# Fitting a nanobody to a helical face of peptidylprolyl isomerase

How do you cover a surface that is greasy in the middle and charged around the rim? That was the problem posed by this helical site on a peptidylprolyl isomerase. Burying nonpolar side chains generally pays, while taking water away from a charge costs energy unless a partner replaces it. Every structure and every effect on binding described here was computed rather than measured.

Here is the target: MSCGVALAVSLLLSDPNVALAAAQPPPPAAAPISVASEPLFADIVARSGALKIVVQGWIDAGLMNQADFAAGPVFTGFKAQAAELAASDLQGHLILKERGTDGDLKCILRGISEDMPKKVAAIEAAATPAERRVAMDELAYLLNDNVEVITAPPQPEV

And here is the starting nanobody: EVQLVESGGGLVQPGRSLTLSCAASGFTIDSYIMGWYRQAPGKQRELVAAILDSYSGLADSVKGRFTISRDNAKNSIYLQMNSLRPEDTALYYCARIGSFGFPGDDVWGQGTQVTVSS

In silico complex, binder last:
Amino acid sequence: MSCGVALAVSLLLSDPNVALAAAQPPPPAAAPISVASEPLFADIVARSGALKIVVQGWIDAGLMNQADFAAGPVFTGFKAQAAELAASDLQGHLILKERGTDGDLKCILRGISEDMPKKVAAIEAAATPAERRVAMDELAYLLNDNVEVITAPPQPEV
Amino acid sequence: EVQLVESGGGLVQPGRSLTLSCAASGFTIDSYIMGWYRQAPGKQRELVAAILDSYSGLADSVKGRFTISRDNAKNSIYLQMNSLRPEDTALYYCARIGSFGFPGDDVWGQGTQVTVSS
């Protein structure tokens, strides 16, 4: 079982026979290859990169100082785009899970798909400009991380 | 037909300016993320600027030098490029990004070449 193993195991029985039956250990070996050129993943990279620099543009324009920013049409349009992106991240997770070849990436994409709406909601919930700035910064970081994990996978430490 | 057509590229000396235009047809740009990308030879395509509604963002490498704008009446976006450097040499693409629905529903133009050389 993939990214949900820690969550699913904590909720369910710790029966090692069930875990072994559910998790077939040997994936077909495949060379480590980038998925960045595949249409879905290229779309995720393009959308996430574009949304990231739009959020940075809000910060540069001081929009965290507008108490009703999240009620306006700029944020509402962005929220719809962020929801579509999160759905694409989940689809990427499901595709990689079915392949069984990119263990870390599939779990990271599921995590990003779950975190995206939380970061958007933090902007909506912010009561002060400082809180809204932090929420915008965290969303921009998540959007950048989405790009980085697809285009520049982590290097082993020395 | 959904199309994006870029224009305004060319050969310029370092320190000069160019304005790129992108005319959209077959859809209205009002509610989409529109962006400028560039690809230098042997490099991956990189995002340069994006605009959603009236707010925009710029890549760090071009902040302070480039500006993106849109004109909904002309259904067009623009990239004002000032203080051009040789590293800005690339094929510049206009794109519609963030369409709802099927993955890969982005629209790309054919590109316009910008060459910055002494």
């Amino acid at each position: 079982m993939s990214c949900g193993v820690a969550l699913a195991v904590s909720l369910l029985l710790s029966d090692p026979n069930v875990a072994l039956a559910a998790a077939q250990p040997p994936p077909p070996a495949a060379a480590p290859i980038s998925v960045a050129s595949e249409p879905l993943f290229a779309d995720i990279v393009a959308r996430s990169g574009a949304l990231k620099i739009v959020v940075q543009g809000w910060i540069d324009a001081g929009l965290m100082n507008q108490a009703d920013f999240a009620a306006g049409p700029v944020f509402t349009g962005f929220k719809a785009q962020a929801a579509e992106l999160a759905a694409s991240d989940l689809q990427g997770h499901l595709i990689l899970k079915e392949r069984g070849t990119d263990g870390d990436l599939k779990c990271i994409l599921r995590g990003i798909s779950e975190d995206m709406p939380k970061k958007v909601a933090a902007i909506e919930a912010a009561a002060t400009p400082a809180e809204r700035r932090v929420a915008m910064d965290e969303l921009a970081y998540l959007l950048n991380d989405n790009v980085e994990v697809i285009t520049a996978p982590p290097q082993p430490e020395v | 037909e959904v199309q994006l057509v870029e224009s305004g590229g060319g050969l310029v000396q370092p320190g000069r300016s160019l304005t790129l235009s992108c005319a959209a047809s077959g859809f209205t740009i009002d509610s989409y993320i529109m962006g400028w990308y560039r690809q230098a030879p042997g490099k991956q395509r990189e995002l340069v600027a994006a605009i959603l509604d009236s707010y925009s963002g710029l890549a760090d490498s071009v902040k302070g030098r480039f500006t993106i704008s849109r004109d909904n009446a002309k259904n067009s976006i623009y990239l004002q490029m000032n203080s051009l450097r040789p590293e800005d040499t690339a094929l510049y693409y206009c794109a519609r990004i963030g369409s709802f629905g099927f993955p890969g529903d982005d629209v790309w133009g054919q590109g316009t070449q910008v060459t910055v050389s002494s």

Numbering runs sequentially along each chain, with no antibody scheme. In the starting model, the binder's framework L47 and its CDR2 loop covered a nonpolar patch that included target A50, I53, V54 and V74. CDR1 met target L51 and Q81, while CDR3 lay among target L40, D43, R47 and E84. Each variant was built from, and compared with, the current lead, initially this design.

## 1. S99D

For binding to the target, S99D was predicted to be strongly detrimental. The CDR3 serine had brushed target R47, Q81 and E84, and with aspartate there was no reliable pose. Repulsion from E84 may have outweighed any attraction to R47.

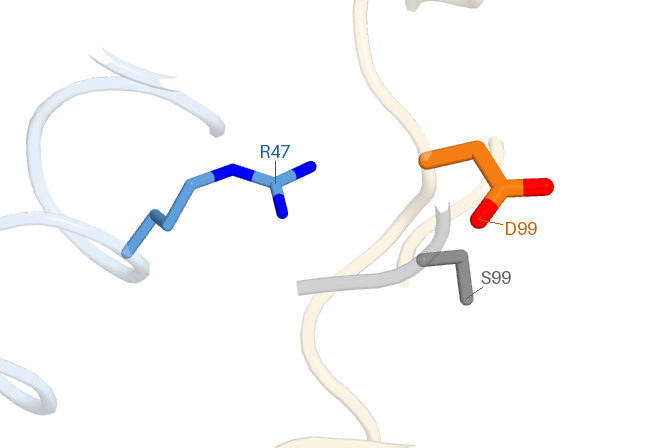
S99D beside target R47, with the old side chain in gray, the new one in orange and target residues in blue. These views use one predicted model apiece and draw its polar contacts as dashes; the discussion ignores those that don't recur across predictions.

## 2. I97N

Taken on its own, I97N appeared to disfavor predicted binding heavily. This CDR3 isoleucine had rested against target R47, and the variant could not be placed with confidence. Arginine carries a hydrocarbon stalk beneath its charge, which probably suited isoleucine better than a polar amide.

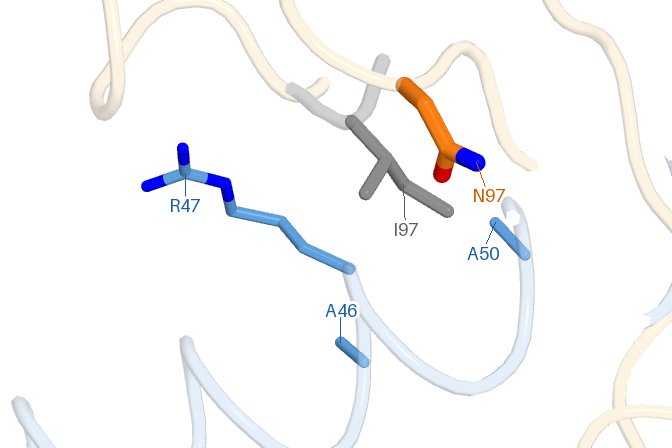
I97N with target A46, R47 and A50.

## 3. A50I

When A50I was assessed, the modelled binder fell far short of the current lead. The binder's A50, in CDR2, had nestled against target A50 and I53. Isoleucine gave no dependable pose, suggesting room for a methyl group and little more.

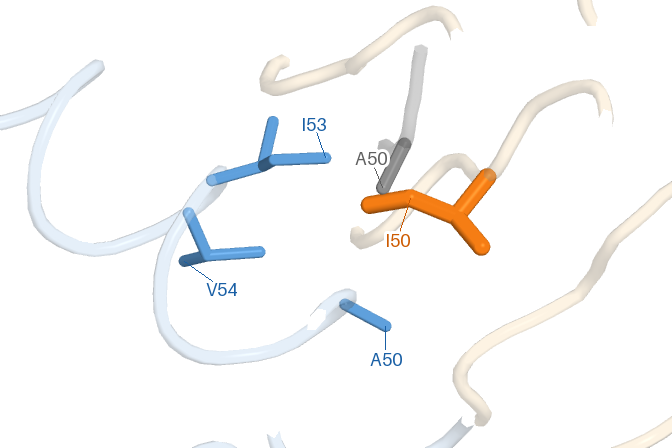
Binder substitution A50I with target A50, I53 and V54.

## 4. F100R

For F100R, the computed call was better. The CDR3 phenylalanine had leaned on target E84, whereas arginine held no persistent contact, so direct contacts did not explain the gain. A positive charge may simply have suited that acidic neighbor better than a greasy ring. This variant became the current lead.

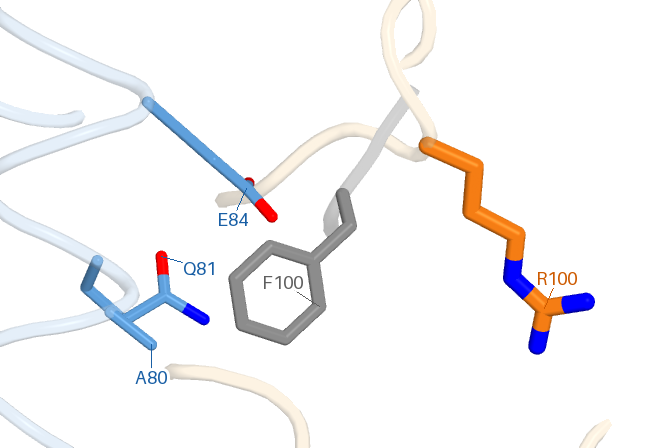
F100R with target A80, Q81 and E84.

## 5. S54G

By prediction, S54G likely made the binder neither tighter nor looser than the current lead. The CDR2 serine's light touch on target V74 disappeared, as did the packing of binder Y55 against target W58. Neither loss seemed costly here, and the lead kept its serine.

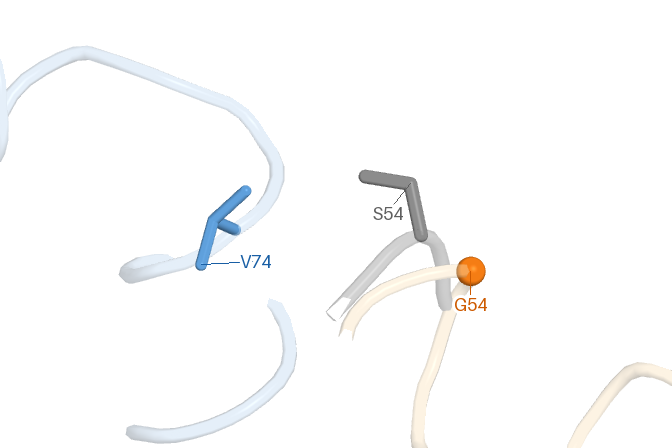
S54G beside target V74.

## 6. S56T

For the S56T variant, the predicted strength of binding shrank. Serine at this CDR2 position had grazed target I53 and G57, and threonine grazed target V54 as well. Such faint contacts offered no clear reason for the decline.

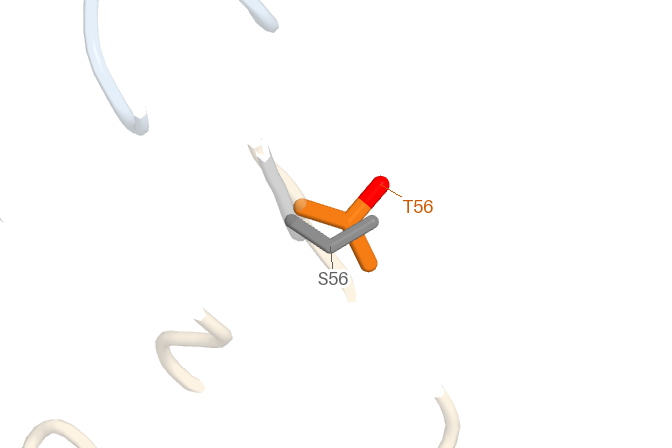
S56T, with no target residue near enough to be drawn.

## 7. G98E

G98E was computed to be very detrimental to binding. The CDR3 glycine had sat just within reach of target D43, R47 and Q81, and glutamate left no trustworthy pose. Charge repulsion from D43 was one possible cause, and simple crowding was another.

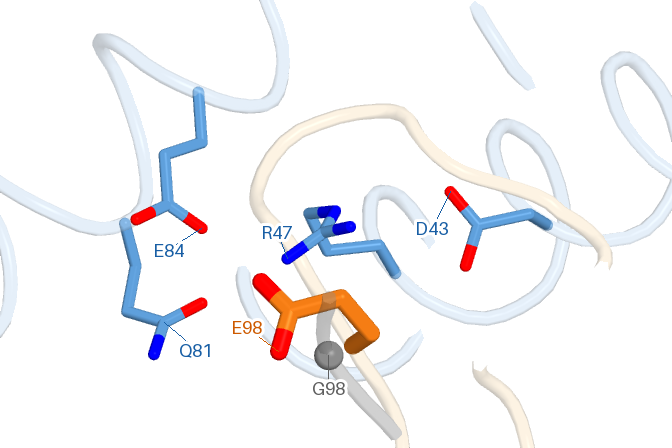
G98E laid onto the earlier design's pose, with target D43, R47, Q81 and E84.

## 8. G98R

By itself, G98R appeared to disfavor modelled binding severely. Again, glycine's light contacts with target D43, R47 and Q81 gave way to an uncertain placement. With both charges faring poorly, the likelier issue was bulk, or a backbone shape that glycine adopts most easily.

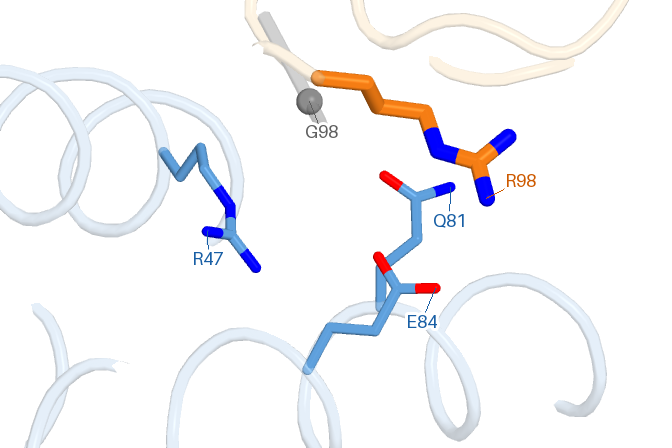
G98R with target R47, Q81 and E84.

## 9. I33T

On assessment, the I33T binder was predicted to underperform the current lead by a wide margin. The CDR1 isoleucine had pressed against target L51 and Q81, and threonine yielded no convincing pose. Both side chains branch near the backbone, so the lost nonpolar surface and added hydroxyl were the probable culprits.

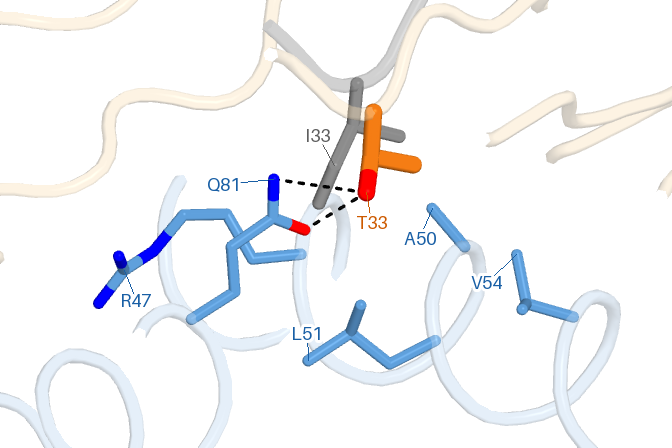
I33T with target R47, A50, L51, V54 and Q81.

## 10. G98S

For G98S, the predicted verdict was much worse. Serine still skimmed target D43 and R47 but no longer reached Q81, and binder P103 came away from target L40. Even a small, uncharged side chain apparently disturbed the way CDR3 lay on the target.

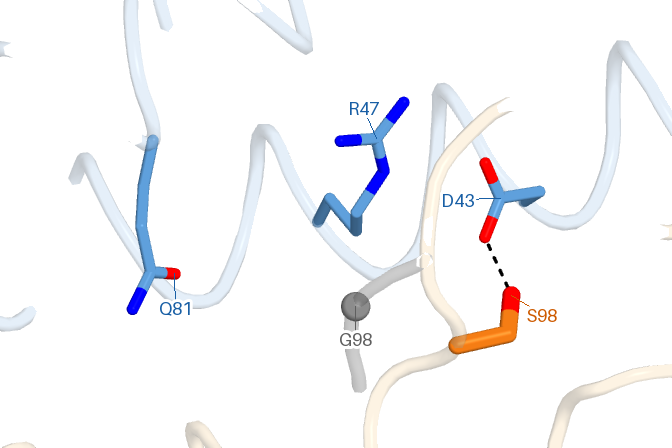
G98S with target D43, R47 and Q81.

## 11. G57N

G57N was expected to make a far looser binder than the current lead. The binder's G57, in CDR2, had only lightly touched target I53 and V54, yet asparagine produced no credible pose. Perhaps the backbone passed too close to the helix to admit a side chain.

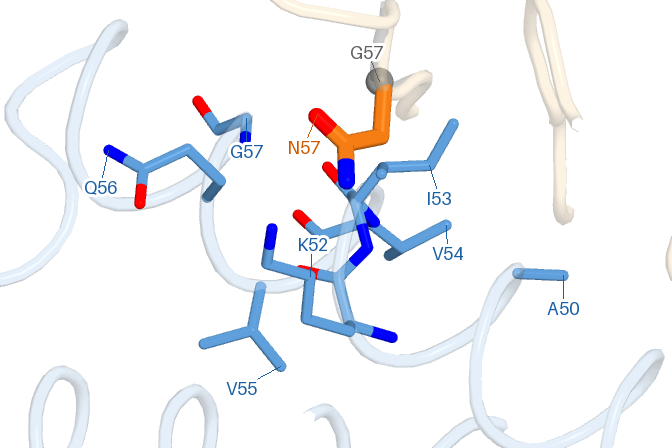
Binder substitution G57N laid onto the earlier design's pose, with target residues including A50, I53 and V54.

## 12. Y55L

For the Y55L variant, the computed strength of binding grew. The CDR2 tyrosine had contacted target W58, L63 and V74, and leucine retained W58 and V74. Over in CDR3, the backbones of binder G98 and G101 gained hydrogen bonds to target D43 and E84, respectively, and binder D106 settled against D43. The smaller side chain may have let the whole nanobody seat better. Y55L joined F100R in the current lead.

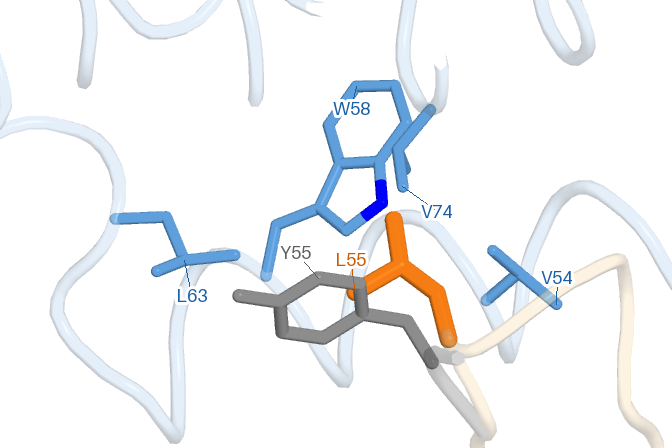
Y55L with target V54, W58, L63 and V74.

## 13. S54G

For binding to the target, S54G was now predicted to be detrimental. As before, it removed a glancing contact with target V74, which did not explain the different result. A substitution that had looked neutral next to binder Y55 carried a cost next to L55, so context apparently mattered.

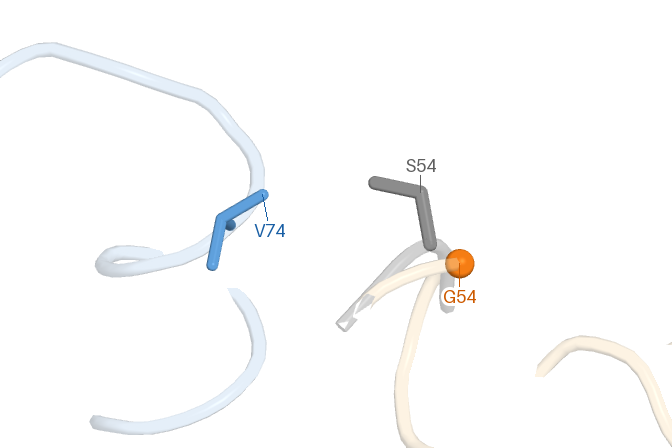
S54G next to target V74.

## 14. G57L

Taken alone, G57L appeared to weigh heavily against predicted binding. Where the binder's glycine had skirted target I53 and V54, leucine lay against target L90 and Q91 in a different pose. Those new contacts probably reflected a nanobody pushed out of its original seat.

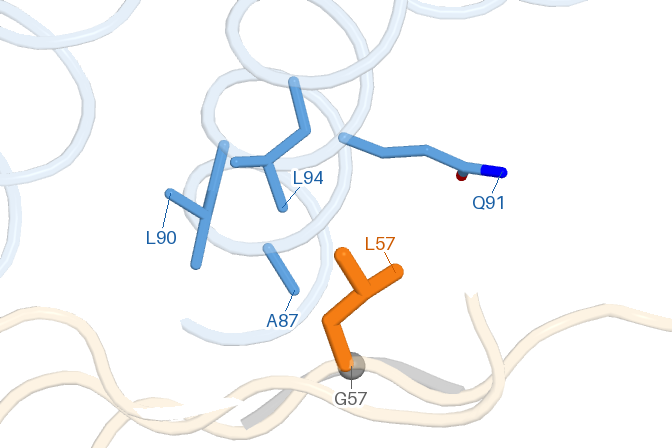
Binder substitution G57L, with the old binder laid onto the new pose beside target A87, L90, Q91 and L94.

## 15. L55N

With L55N assessed, the binder outperformed the current lead in predicted binding. Leucine had packed against target W58 and V74. Asparagine packed against target V54 and V74 and formed hydrogen bonds to W58 and the V74 backbone. Meanwhile, binder L52 and D106 lost their packing on target F78 and D43, respectively. Either the hydrogen bonds or the more compact side chain could have helped, and N55 was carried forward.

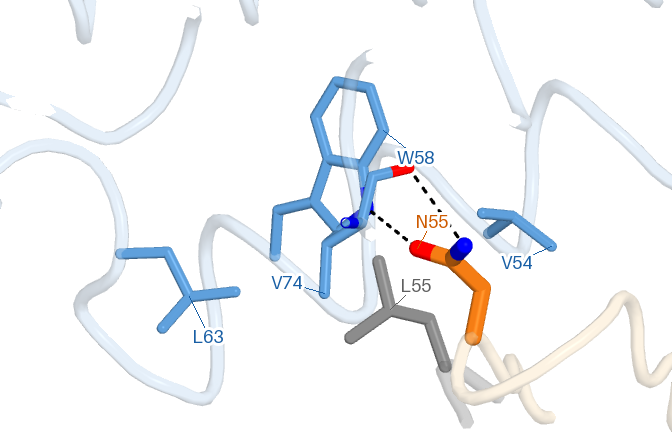
L55N with target V54, W58, L63 and V74.

## 16. G57L

In the model, G57L likely made the binder much looser than the current lead. The glycine's slight contacts with target I53 and V54 were replaced, this time, by no settled pose at all. As with asparagine here, lack of space was a plausible cause.

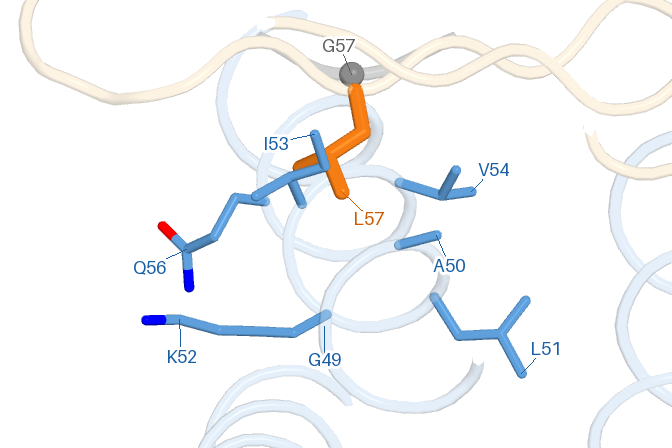
Binder substitution G57L laid onto the earlier design's pose, with target residues including A50, I53 and V54.

## 17. N55A

For the N55A variant, the predicted strength of binding persisted. Alanine kept only the packing against target V74, giving up the hydrogen bonds, while binder L52 regained target F78. So those bonds seemed dispensable, and reduced bulk best explained the series at this position. The lead retained N55.

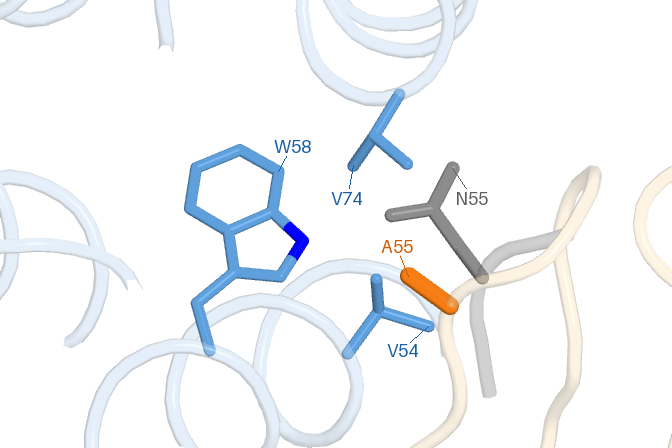
N55A with target V54, W58 and V74.

## 18. D106T

For binding to the target, D106T was computed to be neutral. The CDR3 aspartate had sat near the like charge of target D43, which threonine scarcely touched. Removing that pairing brought no evident benefit, perhaps because water already screened it, and the lead kept D106.

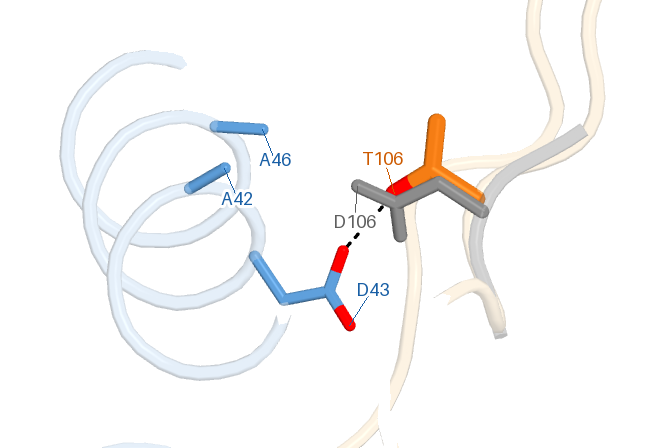
D106T with target A42, D43 and A46.

## What this target wanted

The best design overall carried F100R+Y55N, and its predicted binding was far better than that of the starting nanobody.

Here is its sequence: EVQLVESGGGLVQPGRSLTLSCAASGFTIDSYIMGWYRQAPGKQRELVAAILDSNSGLADSVKGRFTISRDNAKNSIYLQMNSLRPEDTALYYCARIGSRGFPGDDVWGQGTQVTVSS

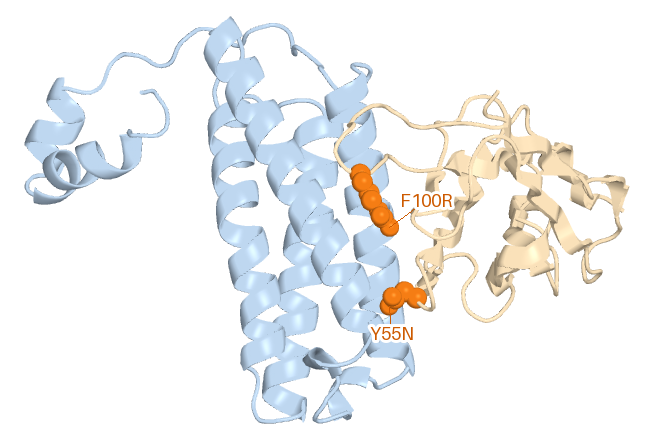
The whole final complex, with the target in pale blue, the binder in pale orange and the side chains that differ from the start as orange spheres.

So what held this confidently modelled interface together? Binder L47 and A50 covered target A50 and I53, binder I33 met target L51 and Q81, and binder L52 also reached Q81. In CDR3, I97 lay on target A46 and R47, the S99 backbone hydrogen-bonded to R47, and P103 rested on target L40. At the rim, binder K63 formed a salt bridge with target D60, and binder R100 now packed against target E84. Binder L47, L52, K63 and P103 were never varied, so their importance was inferred from contacts alone.

On the binder, the predictions favored nonpolar isoleucine over the polar alternatives at 33 and 97, a small alanine at 50, a compact asparagine or alanine at 55, and arginine over phenylalanine at 100. They also favored keeping serine at 54 and 56, and were indifferent between aspartate and threonine at 106. They argued against aspartate at 99, and against every replacement tried for the glycines at 57 and 98, where this target seemed to want no side chain at all.